An exposed strand edge, several acidic side chains and a partly hydrophobic helix lie side by side at this site on an M24 family metallopeptidase from Staphylococcus. A minibinder covering it faces the problem of burying nonpolar surface while compensating polar groups for the water they lose. All structures here are computed, and each effect on binding is a judgment drawn from a predicted interface rather than a measurement.

Target sequence: MIVKTDEELQALKEIGYICAKVRDTMKEATKPGVTTRELDHIAKDLFEEHGAISAPIHDENFPGQTCISVNEEVAHGIPGKRVIREGDLVNIDVSALKNGYYADTGISFVVGKSDQPLKQKVCDVANNINKVGCILCGGVGGGGRMGYI

Starting binder: MRRIIIEDEDGNLLFILRQDKNGTIRLIEEYDKDGNPLDEEERVVGILILQMIFEHGIIPPGMPFKIRYVDD

The two are predicted to dock like this:
């Protein structure tokens, strides 16, 4: 997983940008009343628009474009009929590939404008830790686990 | 279905997780080192730590956990 050329670096930046855009768009759309399936359709549309494909689907035949884990679901939440509610703790994990280069990024947040600013502050700190960890991993086509720009 | 047991380095039970047949990992039980249930803030921190480990594959620095798997 060592980046050796400017072309490899640019390919990683490209898929990293796409995954970050998907992540941020899904977070912006997460409101009380939406389903996790509706959120996942945003990822599908953006992946198609940018020529990327879901890594969970491609590599593991996962039944969703992204992992969306709510409250007690701590990993591999399957997009579906679950309806988002005010105060939910939501993790969105976006992993995709383009031209054999992978990126993986995620975000955790509390839905709505809660009067629990400490809970939101804890999510902000954890998101920054995950972002730093993903950046340090780097990736190469056909084998990257973590790539985050 | 599988249970995942997480303890601190002293053997205190911290988390019990369950992995469903579909692969989703869920938090079932959570405790502090004294065996008391976590409050809301502590629960959020615990969930975020578990997400780092199981969703993102990142080992939190300074948190040596013992993880064991129990098949049902």

The 72-residue binder pairs its third strand with the target backbone and lays its helix alongside. Each variant is compared with the template, the best design up to that point.

N22R/H56R changes the binder's loop residue Asn22, which rests on target Ile78, and its helix residue His56, which lies against target Asp93. This variant is predicted to gain affinity and becomes the template. Arg22 stays on Ile78, while Arg56 forms salt bridges with target Asp93 and Asp104 and touches Thr105. Charge pairing plausibly explains the gain, although neither change is tested alone.

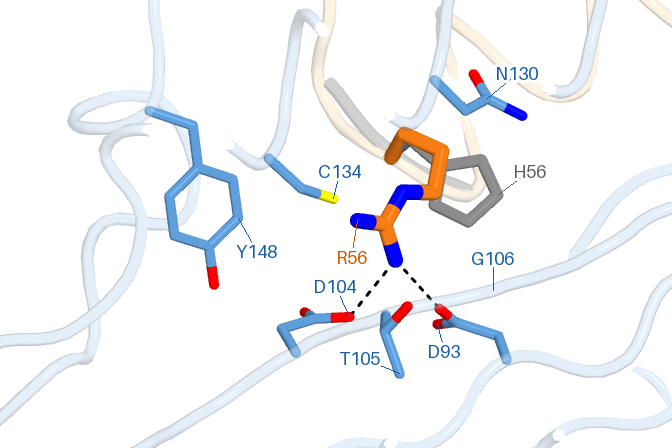
H56R is shown with the old side chain in gray, the new one in orange and target residues, including Asp93, Asp104 and Thr105, in blue. Each close-up shows one of several predicted models, with close polar atoms joined by dashes; the description keeps to bonds found in a majority of the models.

I25M/Q51L replaces strand residue Ile25, which pairs with and packs against target Val74 and Ala75, and helix residue Gln51, which touches target Val74 and Asn91 and hydrogen-bonds to Ser108. Owing to these changes, the modelled complex weakens. The binder shifts, with Met25 keeping the backbone bonds but losing its packing on Val74, and Leu51 unable to bond to Ser108. Either loss could be responsible.

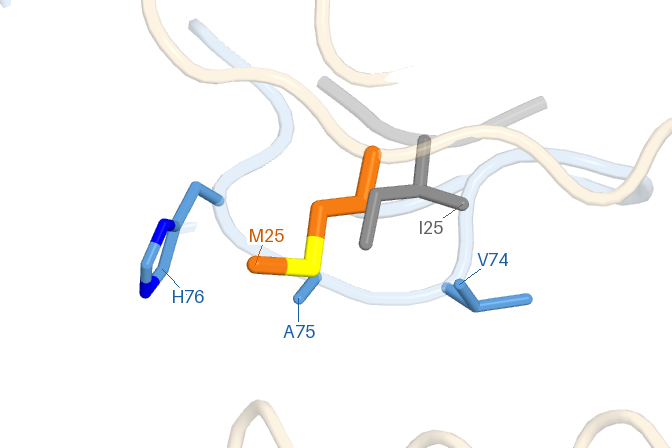
I25M is shown beside target Val74, Ala75 and His76.

V45A shortens a binder helix residue that sits against target Val122. Predicted binding holds, and the template keeps valine. Ala45 scarcely reaches Val122, which suggests that this contact contributes little in the current pose.

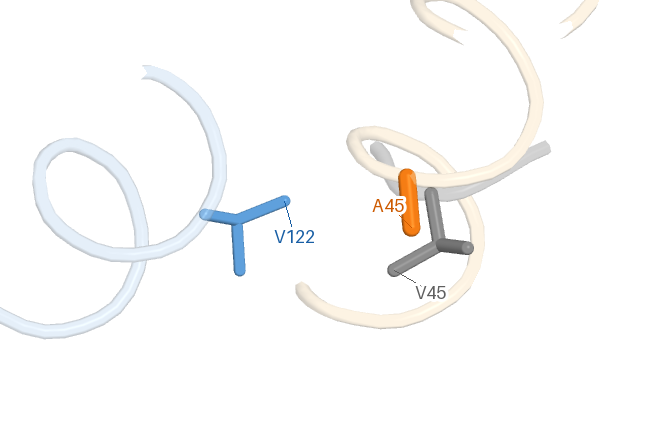
V45A is shown with target Val122.

R43W/L50I alters two helix residues: Arg43, which grazes target Glu72, and Leu50, which leans on target Val74. Once both changes are introduced, the design is expected to become a much weaker binder. Trp43 finds no stable partner, while Ile50 still meets Val74. The binder moves, gaining a hydrogen bond from Arg56 to target Asn130 but losing the bond from Gly23 to target His76 and the packing of Val45 on target Val122. That displacement may explain the decline.

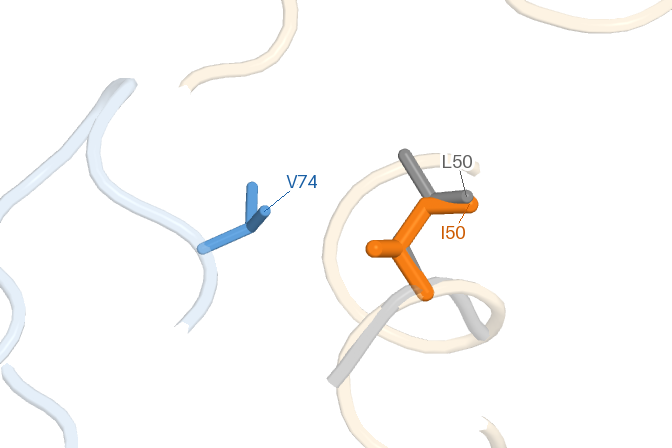
L50I is shown with target Val74.

V44E/E55D changes helix residues Val44, which contacts target Lys119 and Val122, and Glu55, which lies against target Ala75 and the like-charged Asp93 while bonding to the His76 backbone. The variant is predicted to lose affinity. In a shifted pose, Glu44 touches target Leu89 and forms a salt bridge with Lys119. Asp55 bonds to target Asn91 but sits near both Asp93 and Asp104, where repulsion may outweigh the new interactions.

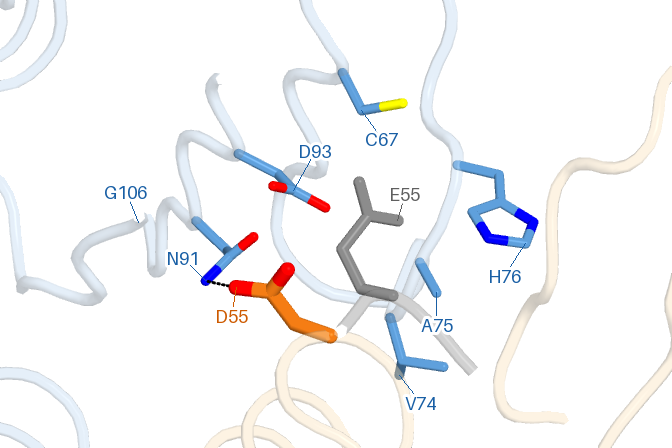
E55D is shown among target Ala75, His76, Asn91 and Asp93.

T24N replaces a strand threonine that packs against target Glu73 and His76 and hydrogen-bonds to the His76 backbone. With this single change, the computed complex weakens sharply. Asn24 keeps the hydrogen bond, but the packing disappears and the binder shifts. Threonine's branched shape probably supplies a fit that polarity alone cannot.

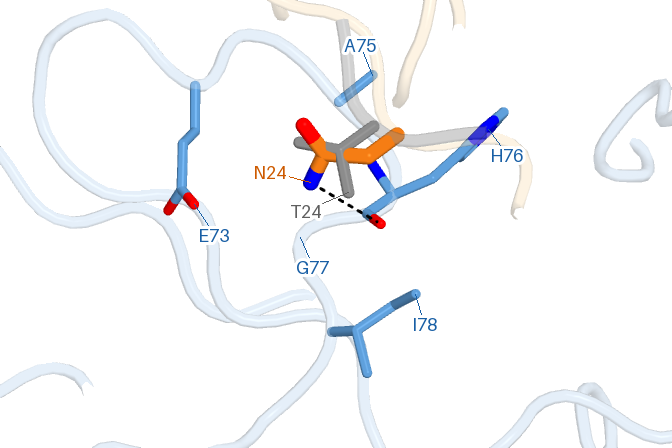
T24N is shown near target Glu73, His76 and Ile78.

G23T/L27R changes two strand residues with backbone hydrogen bonds, Gly23 to target His76 and Leu27 to target Glu72. Predicted binding worsens greatly. The binder can no longer be placed reliably, so its contacts cannot show which change is responsible.

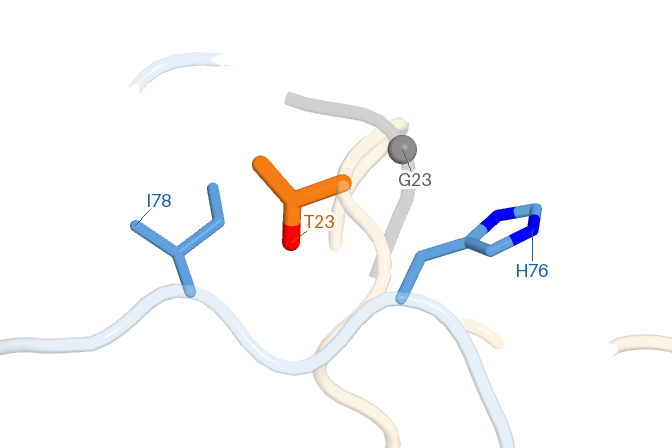
G23T is shown with target His76 and Ile78, with the variant laid onto the earlier design's pose.

G23R changes the same glycine, bonded to target His76, on its own. With arginine there, the design is modelled as neither a tighter nor a weaker binder, and the template retains glycine. The backbone bond survives, so this position apparently has room for a long, flexible side chain.

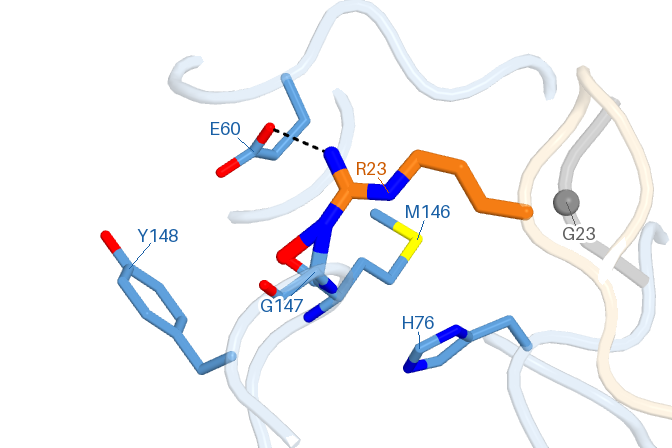
G23R is shown with target Glu60, His76, Met146 and Tyr148.

R56L removes the helix arginine that pairs with target Asp93 and Asp104. The variant is expected to lose affinity. Leu56 makes no lasting contact with the target, supporting the inference that a positive charge suits this acidic patch.

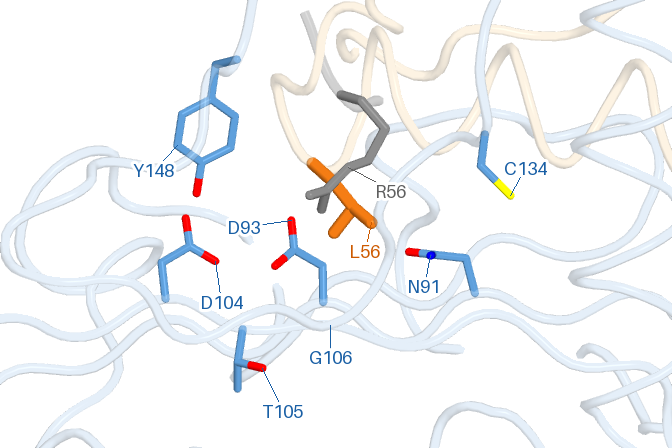
R56L is shown near target Asp93, Asp104 and Thr105.

L27K replaces the strand leucine whose backbone pairs with target Glu72. As a result, the predicted complex weakens severely, and no dependable binding arrangement emerges. The backbone contact does not explain this, since lysine could also make it. Leucine may instead provide hydrophobic packing that holds the binder's strand in place.

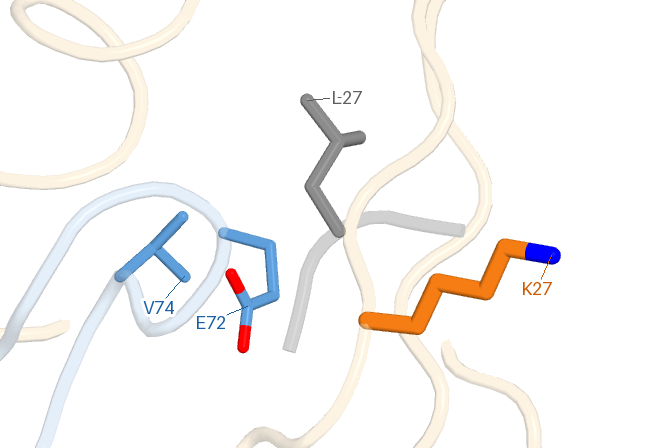
L27K is shown with target Glu72 and Val74, with the variant superimposed on the earlier design's pose.

E55K reverses the charge of the helix residue that touches target Ala75 and Asp93 and bonds to the His76 backbone. Computed binding worsens. Lys55 only brushes target Asn91 and Asp93, and binder Arg56 loses its salt bridge to Asp93 and its contact with target Thr105. Lysine seems to give up glutamate's contacts while disturbing the neighboring arginine.

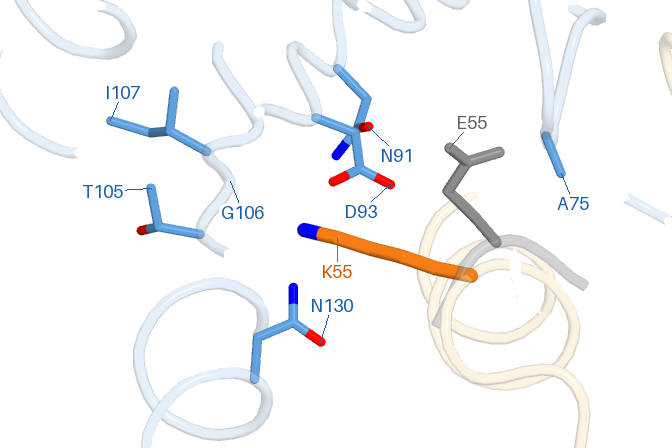
E55K is shown among target Ala75, Asn91, Asp93 and Thr105.

L27G/I47Y removes the side chain of strand residue Leu27, paired with target Glu72, and enlarges helix residue Ile47, which contacts target Val74 and Leu89. Once these changes are made, the design becomes a far weaker binder in the prediction, with no trustworthy pose. Losing leucine may suffice, given the L27K result, but crowding by tyrosine could contribute.

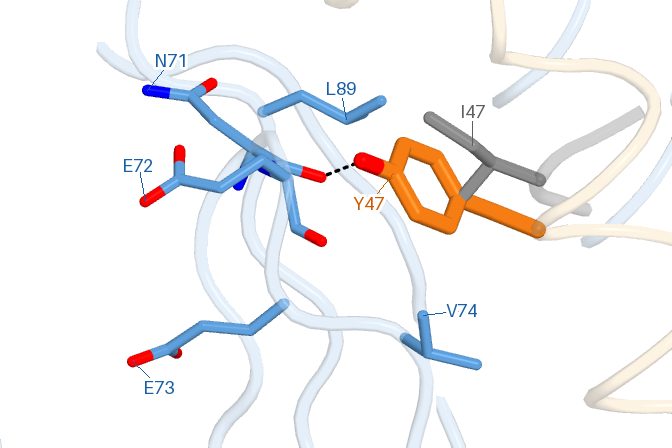
I47Y is shown with target Asn71, Val74 and Leu89.

E55I puts a branched hydrocarbon in place of the glutamate that lies beside target Ala75 and Asp93 and bonds to His76. The variant is predicted to gain affinity and becomes the template. The pose adjusts, with Ile55 packing against target Ala75 and Asn91 and binder Leu17 reaching target Val74. Relief of repulsion from Asp93, together with nonpolar packing, probably outweighs the lost hydrogen bond.

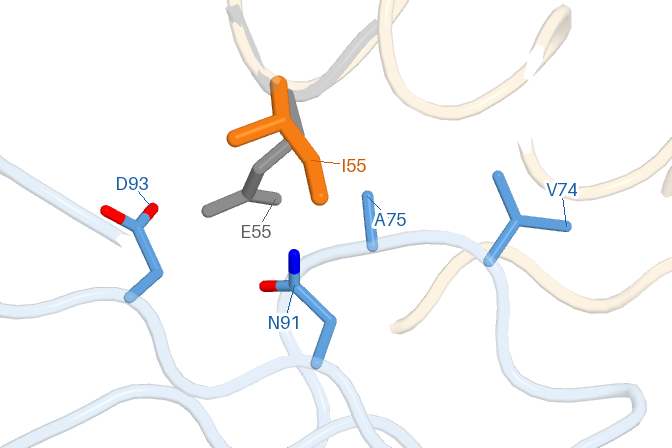
E55I is shown with target Val74, Ala75, Asn91 and Asp93, with the old binder laid onto the new pose.

I47M/I55R replaces two helix isoleucines: Ile47, now resting on target Leu89, and Ile55, on target Ala75 and Asn91. Owing to this pair, the modelled complex weakens greatly. Met47 moves to target Val74, and Arg55 keeps its predecessor's partners while bonding to the Val74 backbone. In the shifted pose, binder Gln51 loses target Asn91 and Ruling, Ser108, a plausible cost that cannot be assigned to either change alone.

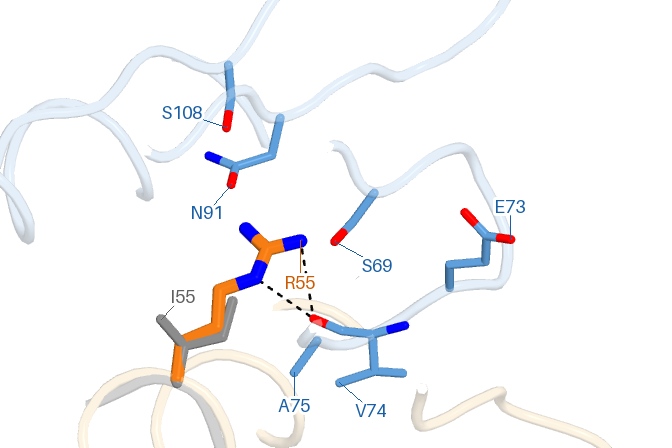
I55R is shown with target Val74, Ala75, Asn91 and Ser108, with the old binder superimposed on the new pose.

V45A/I67V trims helix residue Val45, which now contacts target Val122 and Val125, and fourth-strand residue Ile67, which has no persistent target contact. Predicted binding worsens. Ala45 retains only Val125, and Val67 remains unengaged. Because V45A was tolerated earlier, either valine matters more in this pose or Ile67 may support the binder's fold.

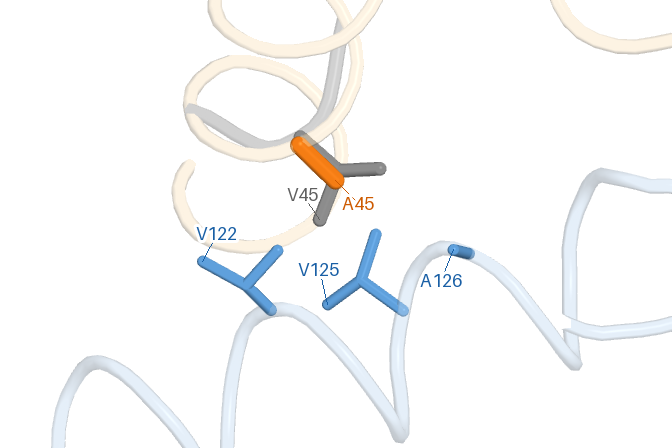
V45A is shown beside target Val122, Val125 and Ala126.

E30S/V44R changes strand residue Glu30, which lacks a stable target partner, and helix residue Val44, now against target Leu89. With both introduced, the design is expected to become a tighter binder, and the changes are kept. Ser30 also lacks a partner, whereas Arg44 hydrogen-bonds to target Asn71 and the Gly87 backbone while lying along Leu89 and Leu118. As the pose shifts, binder Ile49 reaches target Val125, Gln51 bonds to the target's Val74 backbone, and Ile55 leaves target Asn91. Arginine's nonpolar stem and polar tip appear to suit this mixed surface, although a contribution from E30S cannot be excluded.

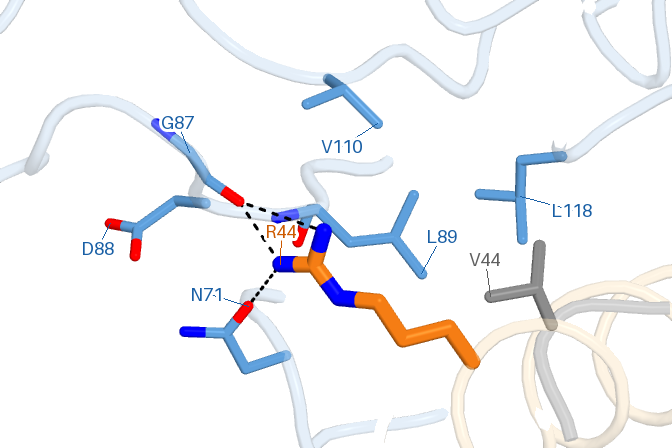
V44R is shown among target Asn71, Gly87, Leu89 and Leu118.

The best design overall carries N22R/E30S/V44R/E55I/H56R. Its interface is modelled with confidence, and its predicted binding is far better than that of the starting design.

Final binder: MRRIIIEDEDGNLLFILRQDKRGTIRLIESYDKDGNPLDEEERRVGILILQMIFIRGIIPPGMPFKIRYVDD

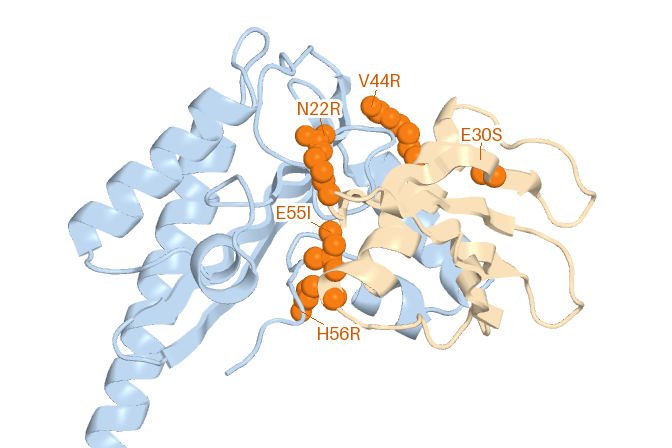
The whole final complex is shown with the target in pale blue, the binder in pale orange and side chains that differ from the start as orange spheres.

For this target, the predictions favor a binder strand at positions 23 to 27 that hydrogen-bonds along target Glu72 to His76, with threonine at 24 and leucine at 27. On the binder helix, aliphatic residues at 45 and 47 to 50 cover target Val74, Leu89, Leu118, Val122 and Val125, while Gln51 bonds to target Ser108 and Glu41 pairs with target Lys121. Position 55 does best with nonpolar isoleucine, and position 44 appears suited to a long hydrogen-bond donor such as arginine. Arginine is also preferred to leucine at 56, although its salt bridges are not among the final model's contacts. The predictions argue against asparagine at 24, lysine at 27 and charge at 55 and, less certainly, against changes that separate binder Gln51 from target Ser108.